Client: The target is the VCBS repeat-containing protein from Hydrogenophaga.
Target sequence: MNARSCWLALGCLVAAAAVWAQPAAGPRLLFAGVAERLPTADQQAIFRLLDYRVAPGGKALVAPDCGEIAHETQVLDLNSDGVPEVLVIAGNGCTSGHTGSSVFLFVKNAQGRYTQQLGFPGASVTPLPTRSQGWQDLRIGTAGFCEPVWAWKGAAYDLQCSVETQRRGCQGLGPVKLCRR
Starting binder sequence: NFNILVKEFAKELKKSSLKDAYKKFLEFMKIYKEEVKKEKLDGKDLKKLYQAFYFIYIYFYSKKR

The predicted pose of the binder on its target:
């Protein structure tokens, strides 16, 4: 009785398992720590609006041509209507320059779909206690001492004014309007 | 001097799409950094020029989108 075991079948199964990428890893990485705050379908939709991919090994997000990025995702309610807004601070020096990241804001429209409201270089977003048309004003962190404030203008956030985080922090920066106090 | 670079950047943005303007912002920041190194200019002006380019870009972003 020869020991002619069919060992070739086991090898084929292992190779087939290695072919399956993890496309769902992107939304999971992006919403890690806040996944229960938003339906899975909305997480997937928001990830598709960003230009990021999953690194080999499935443990990090990468930007095309810029490598691995850091991110922070927050689920907020900026207008107190019970429908979440989603804020993503993400990137690196390659994607975003000296701010080290970009800021992205996603707002659910009347059709129930998230759209991108903001997407530009910025180090942070601080919702302020002040409001415009029911929406919290947003202060954007920069690589300097002059920080723009965005306010809701009926259909979208728009640039309202800037605050100085240091004396004369906005001086000499061209058409910068200081926020009133 | 650096006022010329600021004016050149603003001129380039006026003719740009929003996507191209983002790339131009990043490119101008790289050029400025290299010019400061070559000329041994005061590093205090580096932060101010970054802020000048940044505010030109975000005003453009606000108007175009």
């Amino acid at each position: 009785m020869n020991a002619r075991s069919c060992w070739l079948a086991l090898g084929c199964l292992v190779a087939a398992a290695a072919v399956w990428a993890q496309p769902a890893a992107g939304p999971r990485l992006l919403f890690a720590g806040v996944a229960e705050r938003l339906p899975t379908a909305d997480q997937q939709a928001i990830f598709r609006l960003l230009d990021y991919r999953v690194a080999p090994g499935g443990k990090a997000l990468v930007a095309p041509d810029c490598g691995e990025i850091a991110h922070e995702t927050q689920v907020l309610d900026l207008n107190s209507d019970g429908v979440p807004e989603v804020l993503v601070i993400a990137g690196n020096g390659c994607t975003s320059g000296h701010t080290g990241s970009s800021v992205f804001l996603f707002v659910k429209n009347a059709q129930g779909r998230y759209t991108q409201q903001l997407g530009f270089p910025g180090a942070s977003v601080t919702p302020l206690p002040t409001r415009s048309q029911g929406w919290q004003d947003l202060r954007i962190g920069t690589a300097g001492f002059c920080e723009p404030v965005w306010a809701w203008k009926g259909a979208a956030y728009d640039l309202q004014c800037s605050v100085e985080t240091q004396r004369r922090g906005c001086q000499g920066l061209g058409p910068v309007k200081l926020c009133r106090r | 001097n650096f006022n010329i670079l600021v004016k050149e950047f603003a001129k380039e943005l006026k003719k740009s799409s929003l996507k191209d303007a983002y790339k131009k912002f990043l490119e101008f920041m790289k050029i400025y950094k290299e010019e400061v190194k070559k000329e041994k200019l005061d590093g205090k002006d580096l932060k101010k020029l970054y802020q000048a380019f940044y505010f030109i870009y975000i005003y453009f972003y606000s108007k175009k989108r």
Nothing here has been measured: the structures are computed, and every verdict on binding is a prediction without experimental affinity data behind it. Take a design with two substitutions on the binder's helix 3, F to L at position 55 and Y to I at position 61. How does it fare?

Consultant: The pair is strongly disfavored by the calculation, so the starting design remains the running best. The binder's F55 packs against the target's C146, P148, S162, L173 and V176, while L55 keeps only C146 and L173. Y61 covers G119, F120 and W150, and its side chain hydrogen-bonds to the backbone of G119; I61 keeps F120 alone. Losing two aromatic rings is the likely reason, though the pair cannot say which matters more.

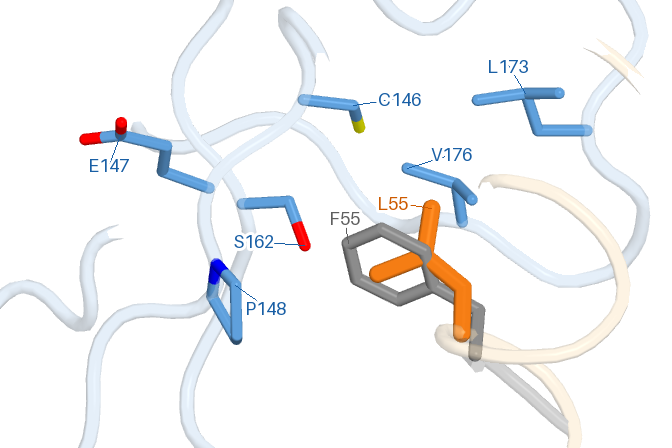
F to L at position 55, with the old side chain in gray, the new one in orange and target residues C146, E147, P148, S162, L173 and V176 in blue. These views use one predicted model apiece and draw its polar contacts as dashes; a bond that most other predictions lack is treated as absent in the text.

Client: And Y to M at position 61, by itself?

Consultant: This substitution is expected to hurt badly, and the running best stands. The same contacts are at stake: packing on the target's G119, F120 and W150, plus the hydrogen bond to G119's backbone. The model does not settle on a reliable placement for M61, so its new contacts cannot be read. Methionine is nonpolar but has neither ring nor hydroxyl, which probably explains the loss.

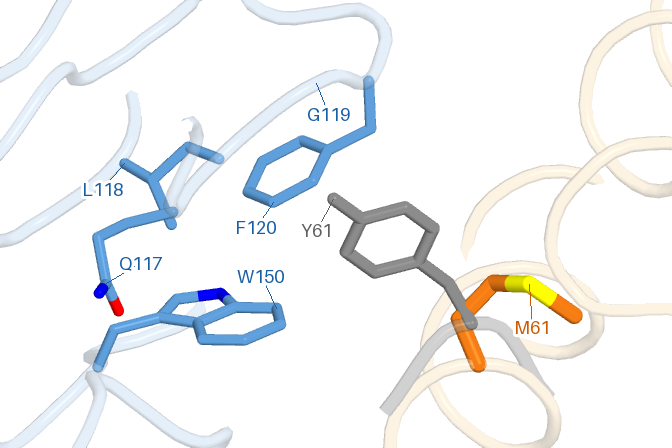
Y to M at position 61, with target residues Q117, L118, G119, F120 and W150.

Client: What about A to I at position 52, also on helix 3?

Consultant: It is predicted to be neutral and is not carried forward. A52 only grazes the target's L173, and I52 adds no more than a light touch on G172. Elsewhere, the binder's Y59 no longer packs on P175. The added nonpolar bulk seems to find little to hold.

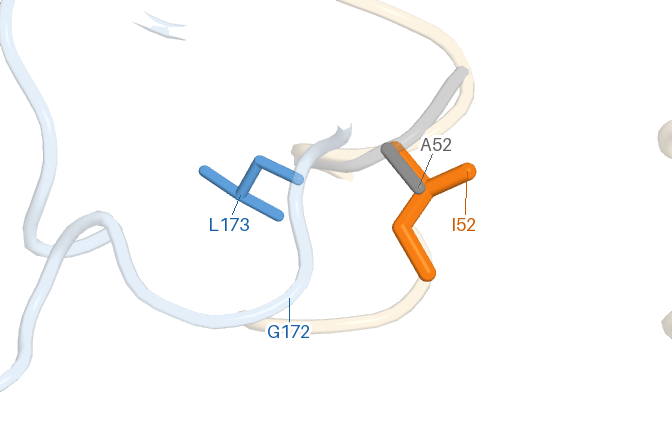
A to I at position 52, with target residues G172 and L173.

Client: Near the end of helix 3, consider S to F at position 62.

Consultant: The calculation strongly disfavors it, and the running best is unchanged. S62 packs on the target's W150 and hydrogen-bonds with D158. F62 has no dependable modelled position, so what replaces those contacts is unclear. A large nonpolar ring beside the charged D158 is a plausible mismatch.

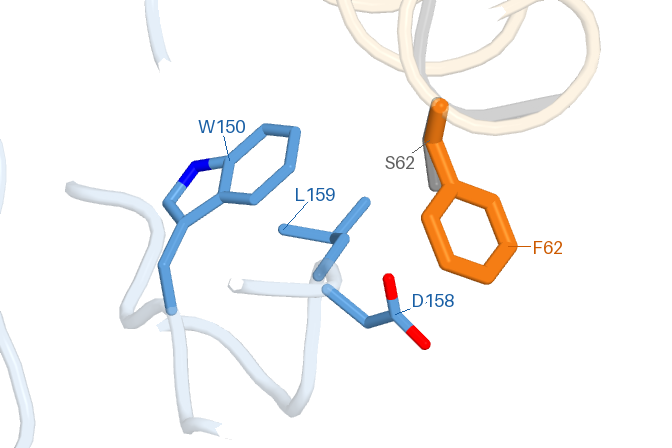
S to F at position 62, with target residues W150, D158 and L159.

Client: Now K to R at position 48, on helix 3.

Consultant: This one is predicted to be beneficial and becomes the running best. K48 lightly touches the target's Q171 and L173; R48 lightly touches Q166 and R168 instead, with its positive charge kept. Nearby, the binder's Q51 gains a side-chain hydrogen bond to the backbone of G169, while S62 loses its bond with D158. Such modest changes do not really explain the gain.

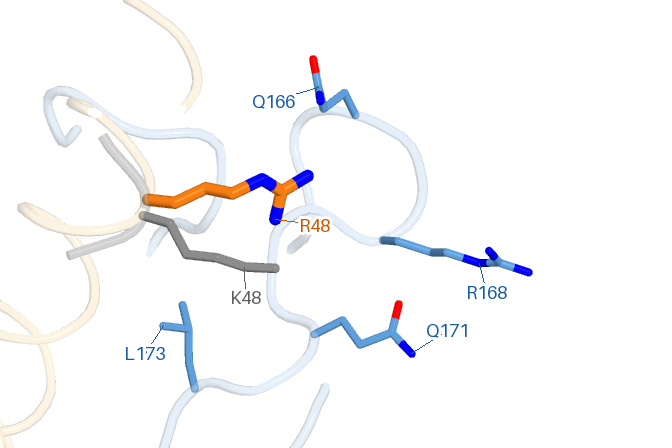
K to R at position 48, with target residues Q166, R168, Q171 and L173.

Client: On top of that, F to Y at position 25 on helix 2 and Q to D at position 51 on helix 3?

Consultant: Together they are expected to help, and both are carried forward. F25 and Y25 alike pack on the target's P121, so the aromatic contact survives. Q51 packs on G144, F145 and L173 and hydrogen-bonds to the backbones of F145, C146 and G169. D51 gives up the F145 packing and the G169 bond, keeps the rest, and gains a hydrogen bond with T142. Contacts are traded more than added, so they leave the benefit unexplained, and neither substitution can claim it alone.

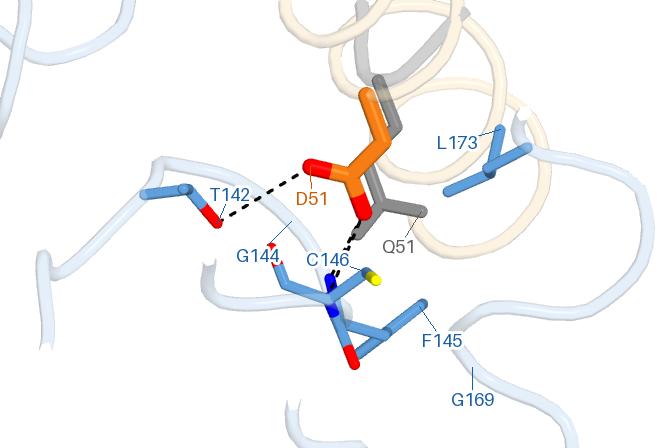
Q to D at position 51, with target residues T142, G144, F145, C146, G169 and L173.

Client: Next, K to Q at position 33 on helix 2, with R to F at position 48.

Consultant: No real change is predicted, so the running best keeps K33 and R48. K33 packs on the target's H98; Q33 does too, and adds a hydrogen bond with it. R48, as now modelled, packs on F145 and hydrogen-bonds to the backbones of R168 and Q171, whereas F48 merely brushes F145. The polar gain at 33 may offset the polar loss at 48, but the pair cannot prove it.

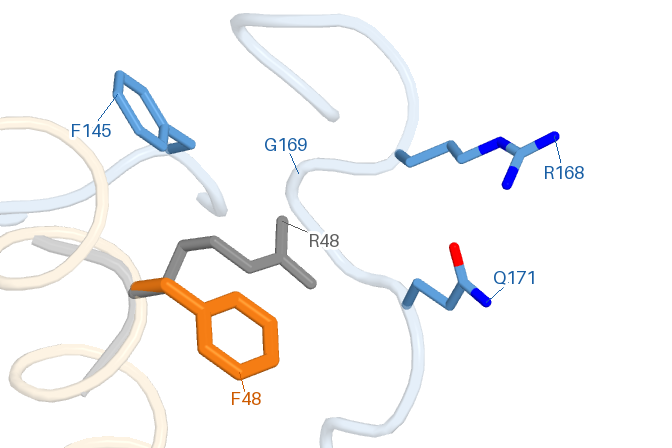
R to F at position 48, with target residues F145, R168, G169 and Q171.

Client: Two helix 3 tyrosines: Y to M at position 50 and Y to D at position 57?

Consultant: That design is predicted to be strongly deleterious and is dropped. Y50 packs on the target's H98 and hydrogen-bonds with it, while Y57 packs on P121. Neither M50 nor D57 is placed with any confidence. Both substitutions remove an aromatic ring, a likely cause, but the blame cannot be divided between them.

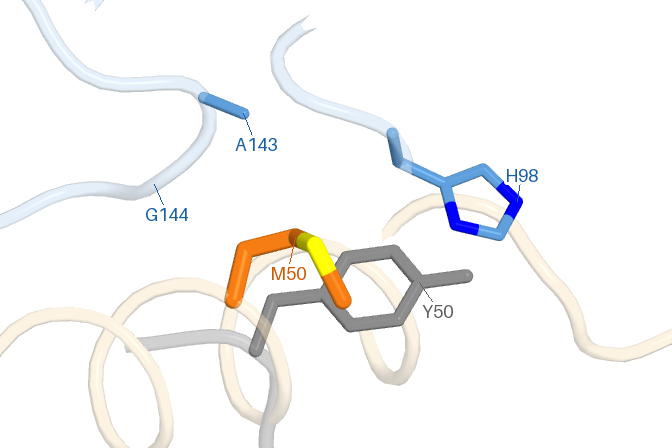
Y to M at position 50, with target residues H98, A143 and G144.

Client: Four at once: L to M at position 26 on helix 2, then R to Q at 48, Y to E at 54 and Y to F at 59 on helix 3.

Consultant: The set is expected to hurt badly, leaving the running best as it was. L26 packs on the target's T95 and S96, and R48 contacts F145 and nearby backbone. Y54 packs on T99, P121, T142 and P148 and hydrogen-bonds to P121's backbone; Y59 packs on P175 and V176. None of the replacements has a trustworthy position. E54 puts a charge where a ring met two prolines, a plausible contributor, but four simultaneous changes hide the real culprit.

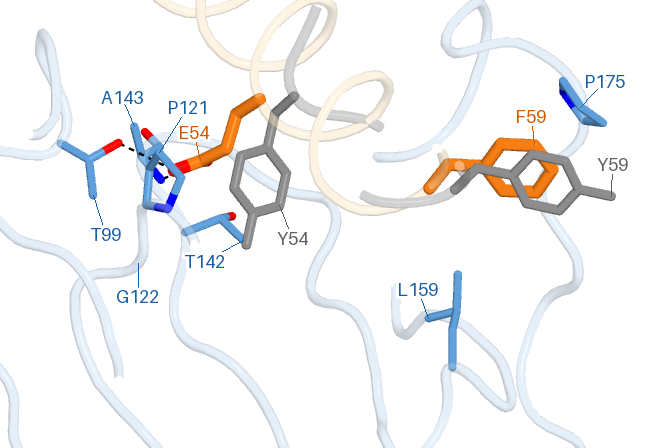
Y to E at position 54 and Y to F at position 59, with target residues T99, P121, G122, T142, A143, L159 and P175.

Client: How about S to R at position 62, alone?

Consultant: Alone, it is predicted to be neutral, so S62 stays. R62 keeps the packing on the target's W150, adds L159 and forms a salt bridge with D158. The binder's R65 also pairs with D158 in this model, though F55 loses S162. Opposite charges suit each other here, yet the extra contacts bring no predicted gain.

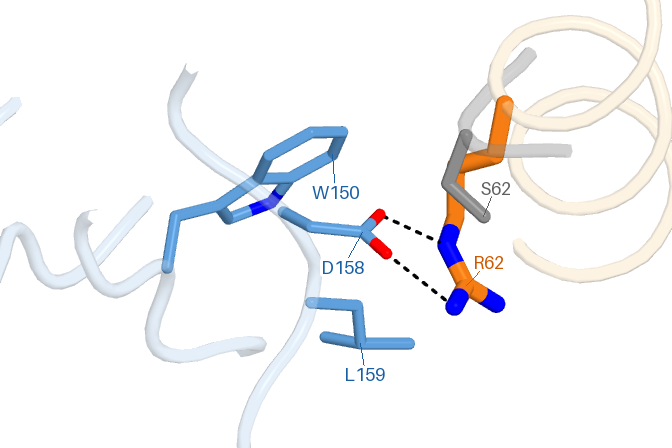
S to R at position 62, with target residues W150, D158 and L159.

Client: Then the same S to R at position 62, joined by V to A at 36 on helix 2, and A to K at 52 and F to Y at 55 on helix 3?

Consultant: This combination is favored by the calculation and becomes the running best. Position 36 has no steady target contact before or after. K52 packs on the target's L173, which A52 only grazed. Y55 still packs on C146, P148 and L173, adds V176, and hydrogen-bonds with S162 and with C146's backbone. R62 again pairs with D158. Y55's hydroxyl, added to a retained ring, may contribute, but the credit is shared among the substitutions.

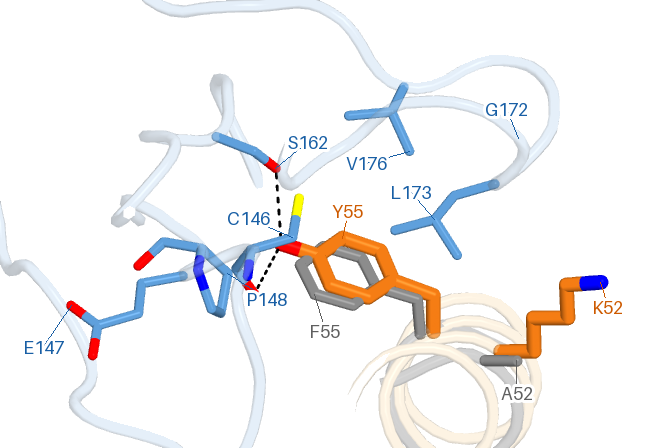
F to Y at position 55 and A to K at position 52, with target residues C146, E147, P148, S162, G172, L173 and V176.

Client: With those in place, D to G at position 51?

Consultant: Little difference is predicted, and D51 is retained. D51 packs on the target's G144, C146 and L173 and hydrogen-bonds to the backbones of F145 and C146. G51, with no side chain to offer, just skims L173, and the binder's Y55 loses its bond to C146's backbone. The contacts alone would suggest a loss; why none is predicted is unclear.

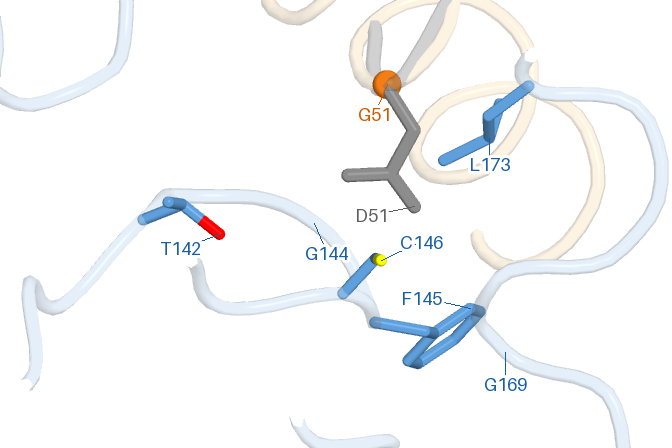
D to G at position 51, with target residues T142, G144, F145, C146, G169 and L173.

Client: Another four: Y to D at 22, Y to E at 25 and K to L at 33, all on helix 2, plus K to R at 44 on helix 3.

Consultant: They are strongly disfavored by the calculation, and none is kept. Y22 packs on the target's T95 and P121 and hydrogen-bonds with S102 and T95's backbone; Y25 packs on P121. D22 and E25 make no steady contact, nor does L33, where K33 had brushed H98. R44 still packs on F145. Swapping two aromatic rings for acids is the likeliest problem, though the set does not isolate it.

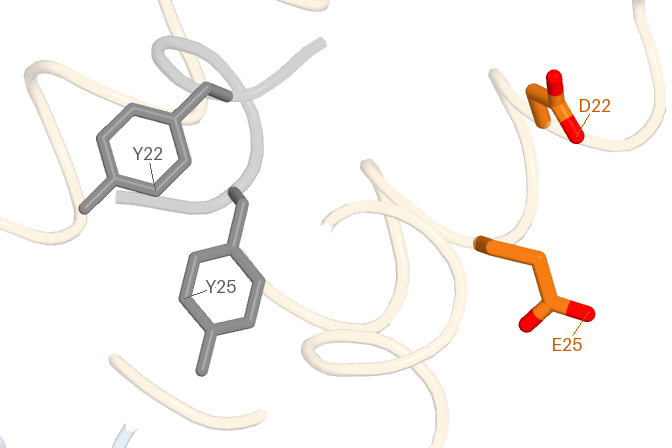
Y to D at position 22 and Y to E at position 25, with the old binder laid onto the new pose and no target residue close enough to be drawn.

Client: Staying on helix 2, Y to L at position 22 with M to T at position 29?

Consultant: Both are carried forward, because the pair is predicted to be beneficial. L22 keeps the packing on the target's P121 but loses T95 and both hydrogen bonds. M29 packs on H98, which T29 only grazes, and the binder's Y32 loses H98 as well. Fewer contacts with a better prediction is a result the model's contacts do not explain.

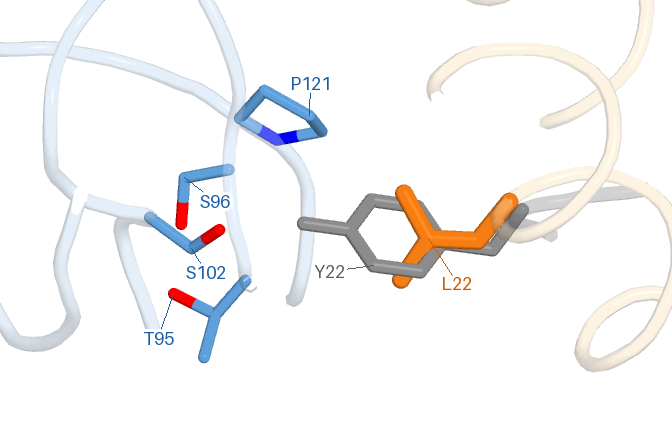
Y to L at position 22, with target residues T95, S96, S102 and P121.

Client: And L to M at position 26 on helix 2, with Y to V at position 57 on helix 3?

Consultant: A large loss is predicted, so the running best holds. L26 packs on the target's T95 and S96; M26 shifts to C94, S96 and G97. Y57 packs on P121, which V57 hardly reaches. The binder's Y50 also loses T142, G144 and its bond to A143's backbone. Valine's missing ring probably matters, but the two substitutions are not separated.

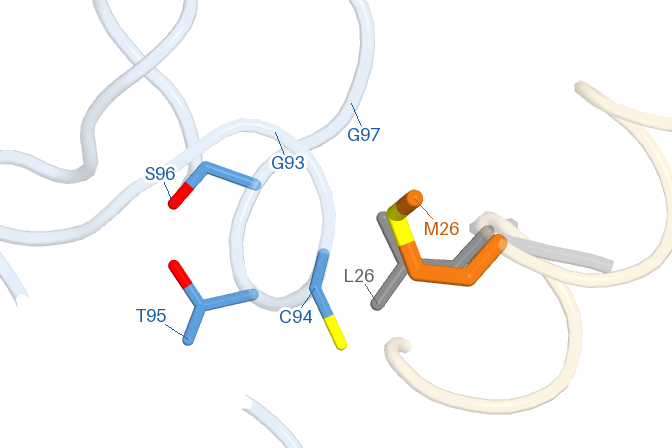
L to M at position 26, with target residues G93, C94, T95, S96 and G97.

Client: What of K to L at position 44 on helix 3, with R to M at position 65 in the tail?

Consultant: This design is expected to hurt, plainly though less severely, and is not adopted. K44 and L44 both pack on the target's F145. R65 hydrogen-bonds to Y157's backbone and forms a salt bridge with D158; M65 packs on W150 instead. Losing the charge pairing with D158 is a reasonable explanation, but the pair was only tested together.

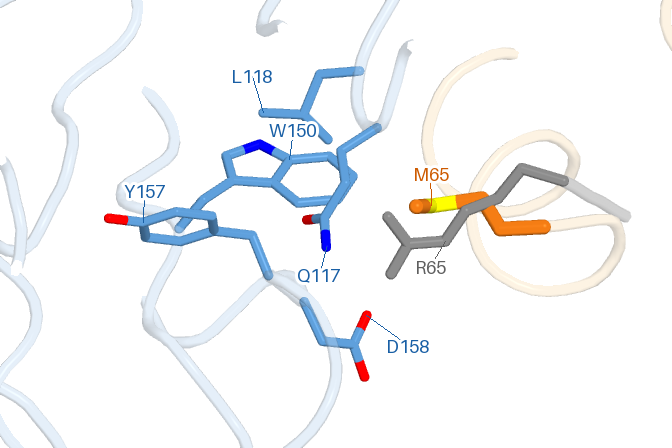
R to M at position 65, with target residues Q117, L118, W150, Y157 and D158.

Client: Which design ends up best overall?

Consultant: The one that gained L22 and T29. The calculation strongly favors it over the starting design, from which it differs at nine positions.
Final binder sequence: NFNILVKEFAKELKKSSLKDALKKYLEFTKIYKEEAKKEKLDGKDLKRLYDKFYYIYIYFYRKKR

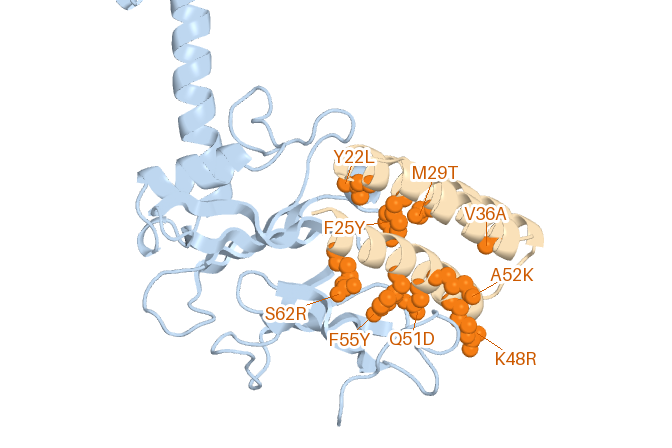
The whole final complex, with the target in pale blue, the binder in pale orange and the side chains that differ from the start as orange spheres.

Client: So what does this target want from a binder?

Consultant: Above all, the predictions favor aromatic side chains along helix 3. Y61, over the target's G119, F120 and W150, has the clearest support, since its change to methionine alone is strongly disfavored. At 55, a ring suits the pocket around C146, P148 and L173, and tyrosine can also bond with S162. Tyrosines at 50, 54 and 57 look worth keeping, although they were only ever changed alongside other residues.

On helix 2, the predictions favor nonpolar or aromatic contact with P121: leucine at 22, phenylalanine or tyrosine at 25. Leucine at 26 sits against T95 and S96, and methionine there appears only in losing combinations.

Near D158, positive charge fits. R65 is best kept, with some doubt because its loss was tested in a pair. Position 62 accepts serine or arginine but not phenylalanine. At 48, arginine is favored over lysine. Positions 51 and 52 are more forgiving.

What to avoid, on these predictions, is acids facing P121, nonpolar bulk beside D158, and trading helix 3's rings for smaller or flexible side chains. Counting contacts is not enough either: one favored design has fewer, and one neutral design has more.